Side-chain swaps in a nanobody modelled against a SufE family protein

The surface covered by the binder, a nanobody, was a mostly helical face of a SufE family protein from Chloroflexota, where acidic side chains lay among leucines and tyrosines. All structures and binding outcomes were computed, and none had experimental support.

Target sequence: MERLMTPKDYLETIAEDLADLTREEKLLTLRDYGEQLPPMDDTLKTEENMVPGCASATYIVCHHNPDGTLHFIGDSQSFISKGYIYVLTQAFNGCTPQELANSQDYVQAFAEKTGVRLSMIASRANVFERIYHFMQMKALAQ

Starting nanobody: QVQLQESGGGLVQAGGSLRLSCAASGNILLIQRMGWYRQAPGKEREFVAAIGYFGRTKYADSVKGRFTISRDNAKNTVYLQMNSLKPEDTAVYYCASGANRYWGQGTQVTVSS

Computed backbone of the complex, before any changes:
């Protein structure tokens, strides 16, 4: 399956776009991104598909395409998390399981460079990276 | 996918002006920063100007004060107003987005002395 960009290239592109934005501009951008997510069928919003540790209900479903590449569907009650899901699914839809597994450094660099860590209390894990980690888990369970 | 199409190039005398346009289509909300680059024959492509989604601009030193980049988000279009053109501005001008991942096919600008 052809993608417009590799996961690395996509994440670096979006990080560059966000780097000079104020916190409020980043939040508006994430909201706009999240509004582009396709609606998720409510039958897929199950406990098995729920990302653990997120304050707002957040869901990820993984499908394997016939050619062995991955396709993710996601939703959240948080506009910030919807924006994160948009970025991550745009980066990884159409990638191989190997590309997904090998992208942790790119995902961490994105989160650090963009400062998308919003007000997190008491050393909770970065929500962006938590969603990515769950995507890795869902890809393996298939 | 994103498609970028430049227009507005042409032949102009030194001191003249041109306005380039770059229309974007496809999944454009994935593209927050857009820019202009140029390439003269036998030379490497060089940065000209960039504009972010919220209007922040950057310019190469060689064009500051003469060129103005702007965008119309409702039309998914970026513009480059080029004033006080010089023969050294002669080049193919490319619109680019996505950290230079998406490129248009280019539009020729020729400035005669």
């Amino acid at each position: 399956m052809e993608r417009l960009m590799t996961p690395k290239d996509y994440l670096e592109t979006i990080a560059e776009d966000l780097a000079d934005l104020t916190r409020e501009e980043k939040l508006l951008t994430l909201r706009d991104y999240g509004e582009q997510l396709p609606p998720m069928d409510d039958t897929l919003k199950t406990e098995e598909n729920m990302v653990p540790g997120c304050a707002s209900a957040t869901y990820i479903v993984c499908h394997h395409n016939p050619d062995g590449t991955l396709h993710f569907i996601g939703d959240s009650q948080s506009f910030i998390s919807k924006g994160y899901i948009y970025v991550l699914t745009q980066a990884f839809n159409g990638c191989t399981p190997q590309e997904l597994a090998n992208s942790q450094d790119y995902v961490q660099a994105f989160a650090e460079k963009t400062g998308v860590r919003l007000s997190m209390i008491a050393s909770r894990a970065n929500v962006f990276e938590r969603i990515y980690h769950f995507m890795q888990m869902k890809a393996l369970a298939q | 996918q994103v498609q970028l199409q430049e227009s507005g190039g042409g032949l102009v005398q030194a001191g003249g002006s041109l306005r380039l346009s770059c229309a974007a289509s496809g999944n454009i909300l994935l593209i927050q920063r857009m820019g202009w680059y140029r390439q003269a024959p036998g030379k490497e492509r060089e940065f000209v100007a960039a504009i972010g989604y919220f209007g922040r601009t950057k310019y190469a030193d060689s064009v500051k004060g003469r060129f103005t980049i702007s965008r119309d988000n409702a039309k998914n279009t970026v513009y480059l107003q080029m004033n006080s053109l010089k023969p050294e501005d002669t080049a193919v001008y490319y619109c680019a987005s996505g950290a230079n991942r998406y490129w248009g096919q280019g539009t020729q600008v020729t400035v005669s002395s």

Residues were numbered sequentially along each chain, without an antibody numbering scheme. Each round altered the template, meaning the best design so far, in its binding loops (CDR1 to CDR3) and was judged against it.

Round 1 made G98H in CDR3, where the glycine only grazed target M5 and T13. With G98H, the binder was predicted to bind about as tightly, and the swap was not kept. The binder shifted, the histidine merely brushed target Y10 and Y86, and binder R101 left target M5, so the added ring apparently found little to hold.

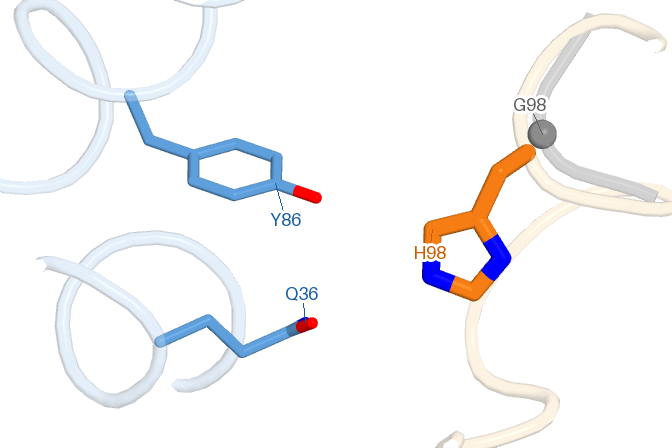
G98H near target Q36 and Y86, with the old binder overlaid on the new pose, the old side chain gray, the new one orange and target residues blue. Only one of the repeated predictions is pictured each time, with dashes for its possible hydrogen bonds; a bond that most other predictions lack is treated as absent in the text.

Round 2 made F54N in CDR2, replacing a ring that lay against target L21 and E25. Owing to F54N, the modelled complex weakened. The variant could not be placed reliably, but a small polar amide was probably a poor cover for the leucine and the glutamate's carbon stem.

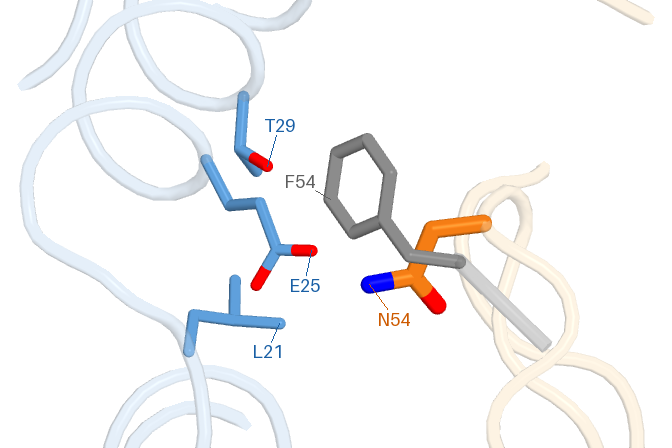
F54N beside target L21, E25 and T29.

Round 3 combined I31L in CDR1 with A99S in CDR3. The isoleucine had no consistent target partner, and the alanine rested on target T13. All told, the variant was predicted to bind much as before, and the template stood. Its placement was uncertain, leaving no contacts to explain the result.

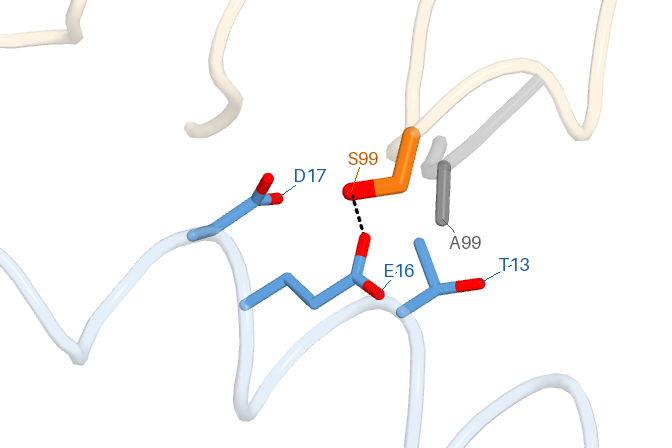
A99S near target T13, E16 and D17.

Round 4 paired F54L, at the ring covering target L21 and E25, with R101N in CDR3, where the arginine lay along target M5 and D9 and formed a salt bridge with the latter. This form of the binder was expected to grip the target less tightly. No dependable pose emerged, and losing either the ring or the charge could have contributed.

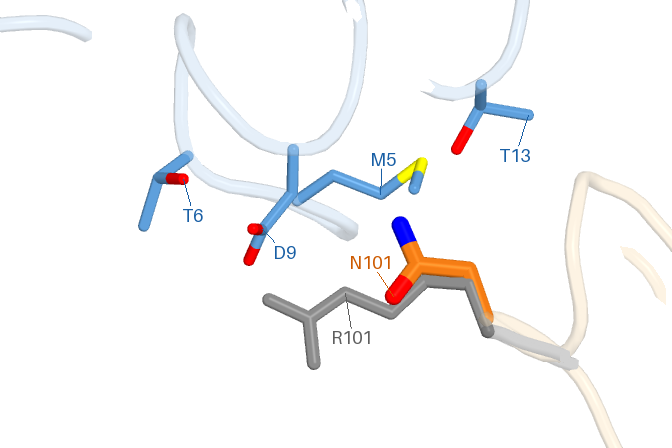
R101N near target M5, T6, D9 and T13, with the variant overlaid on the template's pose.

Round 5 made F54L alone, again opposite target L21 and E25. With F54L, the binder was predicted to bind less tightly. Its contacts were unresolved, but since leucine is also hydrophobic, the size or flat shape of phenylalanine seemed to matter.

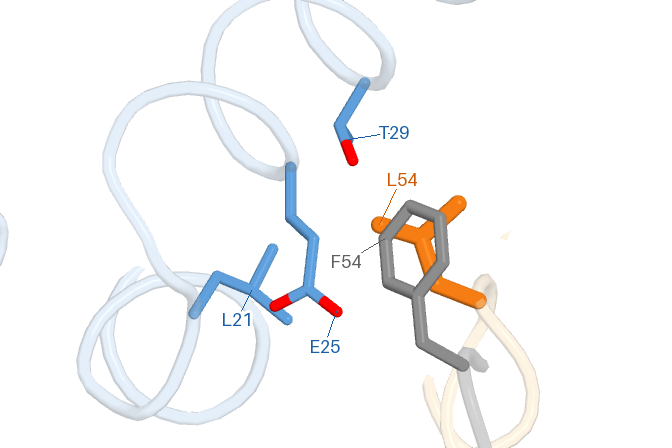
F54L beside target L21, E25 and T29.

Round 6 made R33N in CDR1 and R56F in CDR2. Binder R33 had touched target D17 and paired with target D20, while binder R56 had paired with target E25. Owing to these swaps, the computed complex weakened. No pose could be trusted, though removing positive charges from an acidic neighbourhood was a plausible cause.

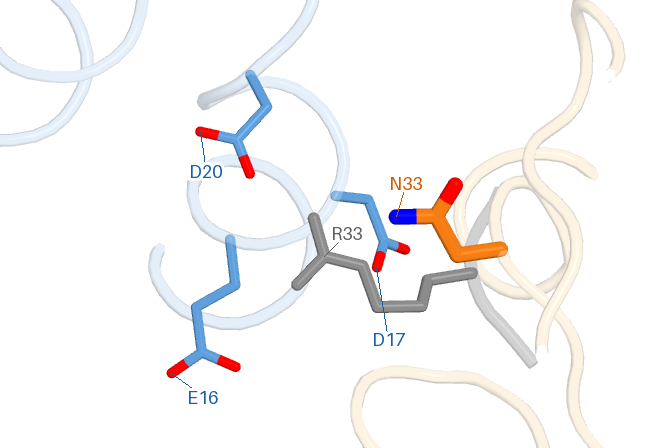
R33N near target E16, D17 and D20.

Round 7 joined R56W, at the salt bridge to target E25, with G98H, at the glycine skimming target M5 and T13. All told, the variant was predicted to bind more weakly. It had no settled placement. Because G98H alone had been roughly neutral, the loss of the arginine was the likelier cause.

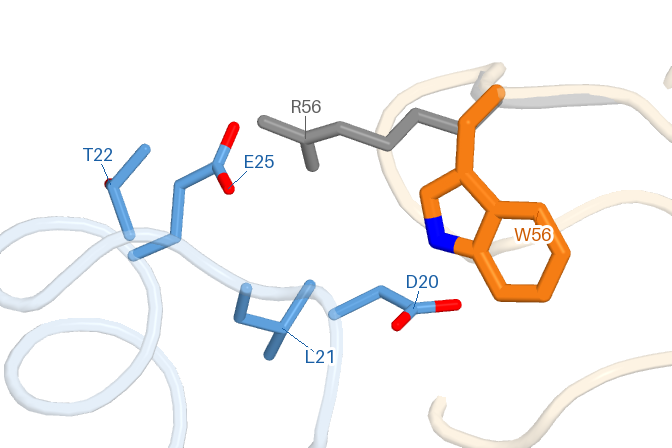
R56W near target D20, L21, T22 and E25, with the variant overlaid on the template's pose.

Round 8 made L29A and Q32L in CDR1. Binder L29 had leaned on target Q36, and binder Q32 on target D17 and Y33. This form was predicted to grip the target far more tightly and became the template. The alanine sat against target I14 and Y33, and the new leucine against target D17, L18 and Y33. Nearby, binder N27 gained hydrogen bonds to target Y10 and Y86, and binder I28 met target D32. A smaller side chain at 29 and a nonpolar one at 32 probably let the loop settle onto hydrophobic surface, although neither swap was tested alone.

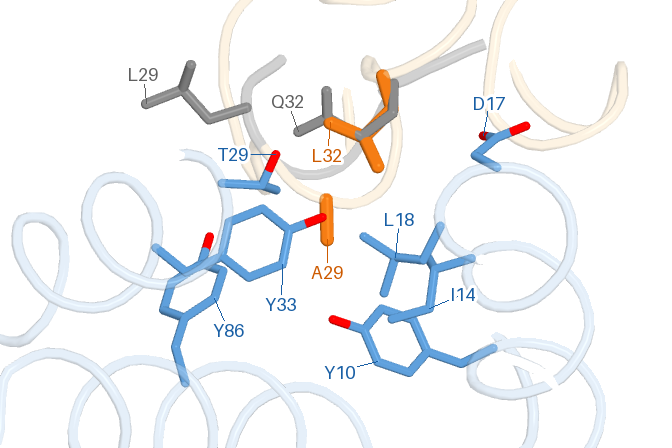
L29A and Q32L among target Y10, I14, D17, L18, T29, Y33 and Y86.

Round 9 made N27G in CDR1 and Y53Q in CDR2. The asparagine had bonded to target Y10 and Y86 and touched Q90, while the tyrosine had hydrogen-bonded to target D32. With both swaps, the binder was predicted to bind far less tightly. The glutamine kept the bond to target D32, but the glycine held nothing steadily. The binder moved, and its I28 and A29 lost their packing, which a salt bridge from binder K58 to target D20 did not offset. This pointed to N27 as an anchor without isolating it.

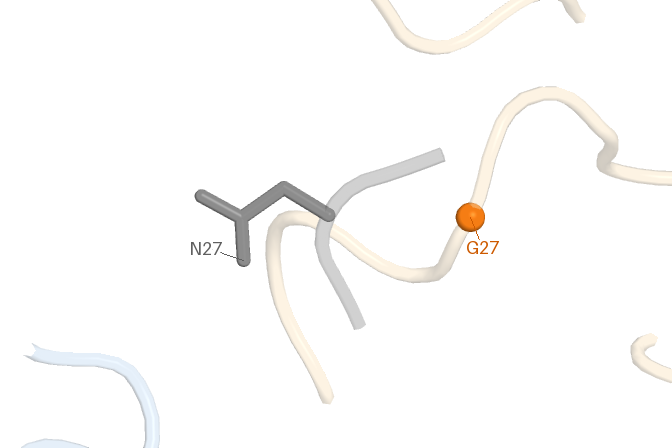
N27G, with the old binder overlaid on the new pose and no target residue near enough to draw.

Round 10 made L30K in CDR1, where the template's leucine lay on target M5 and Y10. Owing to L30K, the modelled complex weakened greatly. The lysine only brushed target D32 in a shifted pose, and binder N27 lost its bonds to the target tyrosines. A charged group was presumably ill suited to the nonpolar patch that leucine had covered.

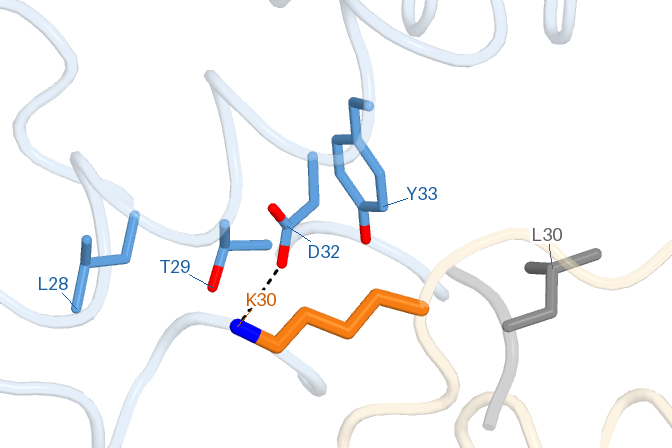
L30K near target L28, T29, D32 and Y33, with the old binder overlaid on the new pose.

Round 11 made A29F, at the alanine tucked against target I14 and Y33. All told, the A29F variant was predicted to bind far more weakly. The ring only grazed target Q36 and Y86, and binder I28 and L30 both lost packing. Together with the earlier leucine at this position, this suggested that only a small side chain fitted against target I14 and Y33.

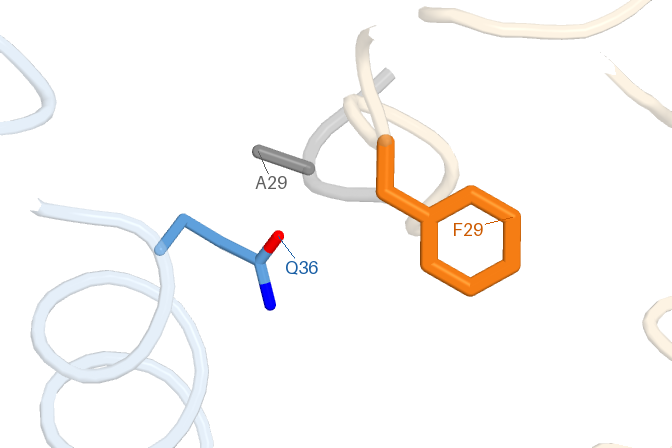
A29F near target Q36, with the old binder overlaid on the new pose.

Round 12 made N27W, replacing the amide held among target Y10, Y86 and Q90. The N27W form was expected to grip the target far less tightly. It could not be positioned with confidence, but a bulky indole was unlikely to reproduce the hydrogen bonds of asparagine, which glycine had also lacked.

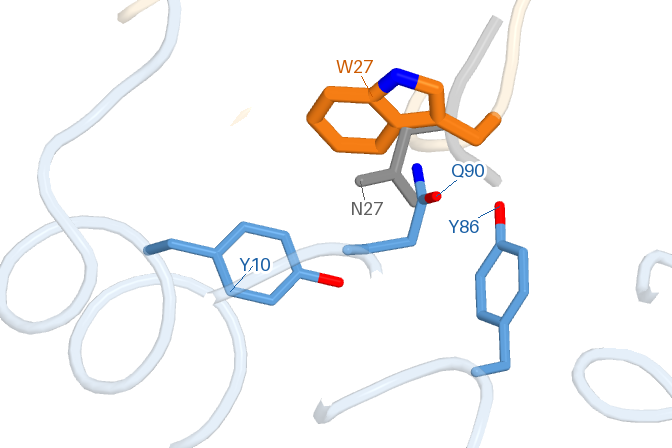
N27W near target Y10, Y86 and Q90, with the variant overlaid on the template's pose.

Round 13 made L32E and R33K in CDR1. The leucine had contacted target D17, L18 and Y33, and the arginine target D17. With this pair, the binder was predicted to bind far less tightly. The glutamate retained only target Y33, and the lysine formed a salt bridge with target D17. The pose changed, giving binder L30 and I31 new contacts but breaking the tyrosine bonds of binder N27. An acid beside target D17 and L18 seemed the greater liability, though the swaps were not separated.

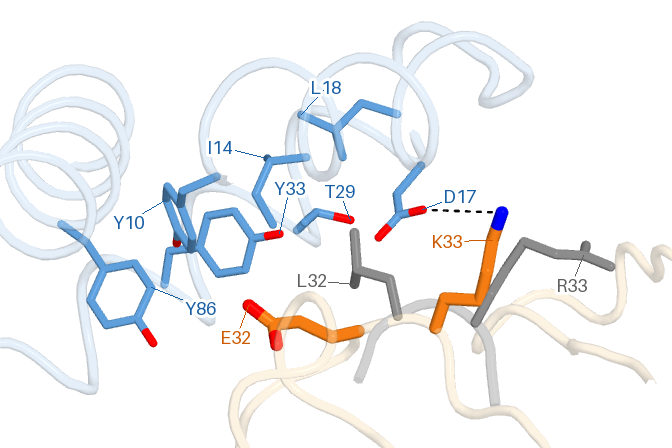
L32E and R33K with target Y10, I14, D17, L18, T29, Y33 and Y86.

Round 14 made L30V and Y53A, shortening the leucine on target M5 and Y10 and the tyrosine bonded to target D32. Owing to these swaps, the computed complex weakened sharply. In the displaced binder, the valine lay on target Y33 and Q36, the alanine had no stable partner, and N27 again lost its bonds. Shorter reach at 30, the missing hydrogen bond at 53, or both may have unseated CDR1.

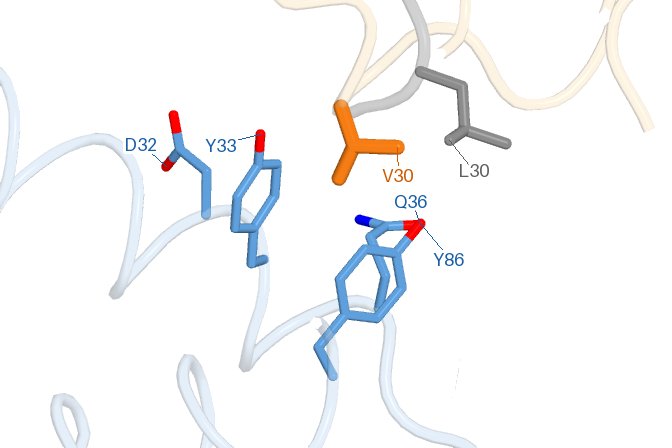
L30V near target D32, Y33, Q36 and Y86, with the old binder overlaid on the new pose.

Round 15 made F54H, where the template's ring covered target L21, E25 and L28. All told, the F54H variant was predicted to bind far more weakly. No reliable pose was found. Histidine is flat but smaller and more polar, so this result, like those for asparagine and leucine, suggested a need for a large nonpolar ring.

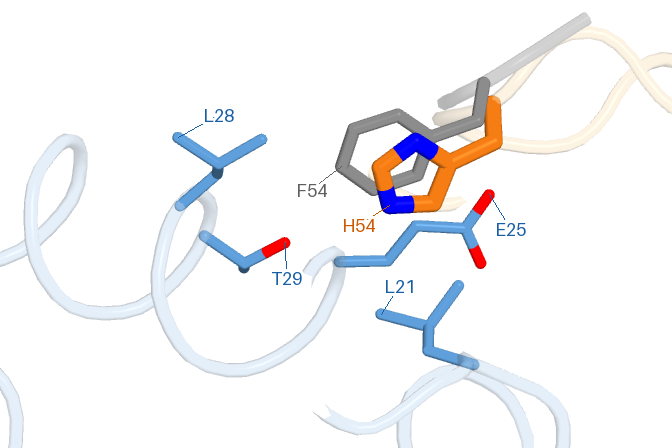
F54H near target L21, E25, L28 and T29, with the variant overlaid on the template's pose.

Round 16 made L32F, at the leucine touching target D17, L18 and Y33. The L32F form was predicted to grip the target more tightly and became the template. The ring kept target D17 and L18 and reached L21 and T29 in place of Y33, while binder I28 lost its contact with target D32. The larger side chain probably filled this partly hydrophobic site more completely.

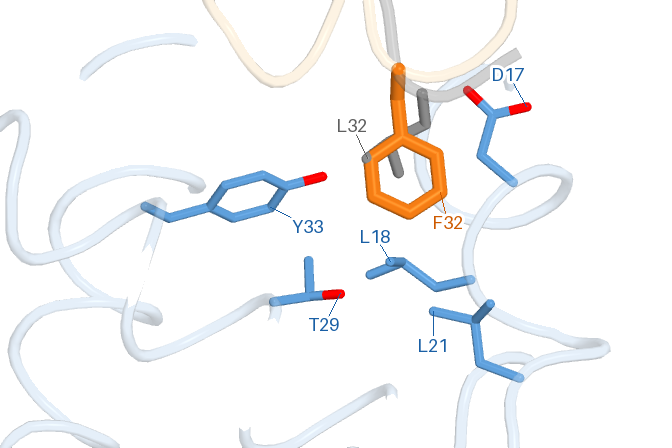
L32F among target D17, L18, L21, T29 and Y33.

The best design overall differed from the start by L29A and Q32F. It was predicted to bind far more strongly than the starting nanobody, and its interface was modelled with confidence.

Final nanobody: QVQLQESGGGLVQAGGSLRLSCAASGNIALIFRMGWYRQAPGKEREFVAAIGYFGRTKYADSVKGRFTISRDNAKNTVYLQMNSLKPEDTAVYYCASGANRYWGQGTQVTVSS

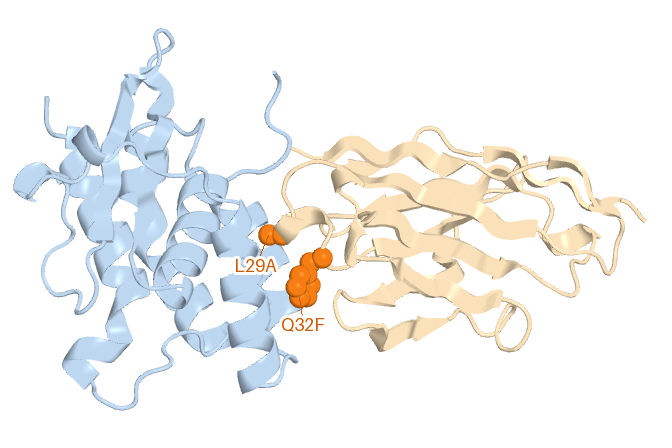
The whole final complex, with the target pale blue, the binder pale orange and the side chains changed by L29A and Q32F as orange spheres.

On this target, the predictions favored an interface carried mainly by CDR1. They preferred a compact amide at binder position 27, hydrogen-bonded to target Y10, Y86 and Q90, and a small residue at binder 29 against target I14 and Y33. They also preferred leucine at binder 30 over target M5, Y10 and I14, and a large hydrophobic side chain at binder 32 beside target L18 and L21. Binder I28, never varied, added packing and a backbone hydrogen bond to target Y86. In CDR2, phenylalanine at 54 outperformed every replacement. Support was less direct, coming only from paired swaps, for a hydrogen-bonding residue at binder 53 facing target D32 and for arginines at binder 56 and 101 facing target E25 and D9. The predictions disfavored bulk at binder 27 or 29, lysine at 30, probably an acid at 32, and smaller or more polar residues at 54. New salt bridges elsewhere did not compensate for dislodging CDR1.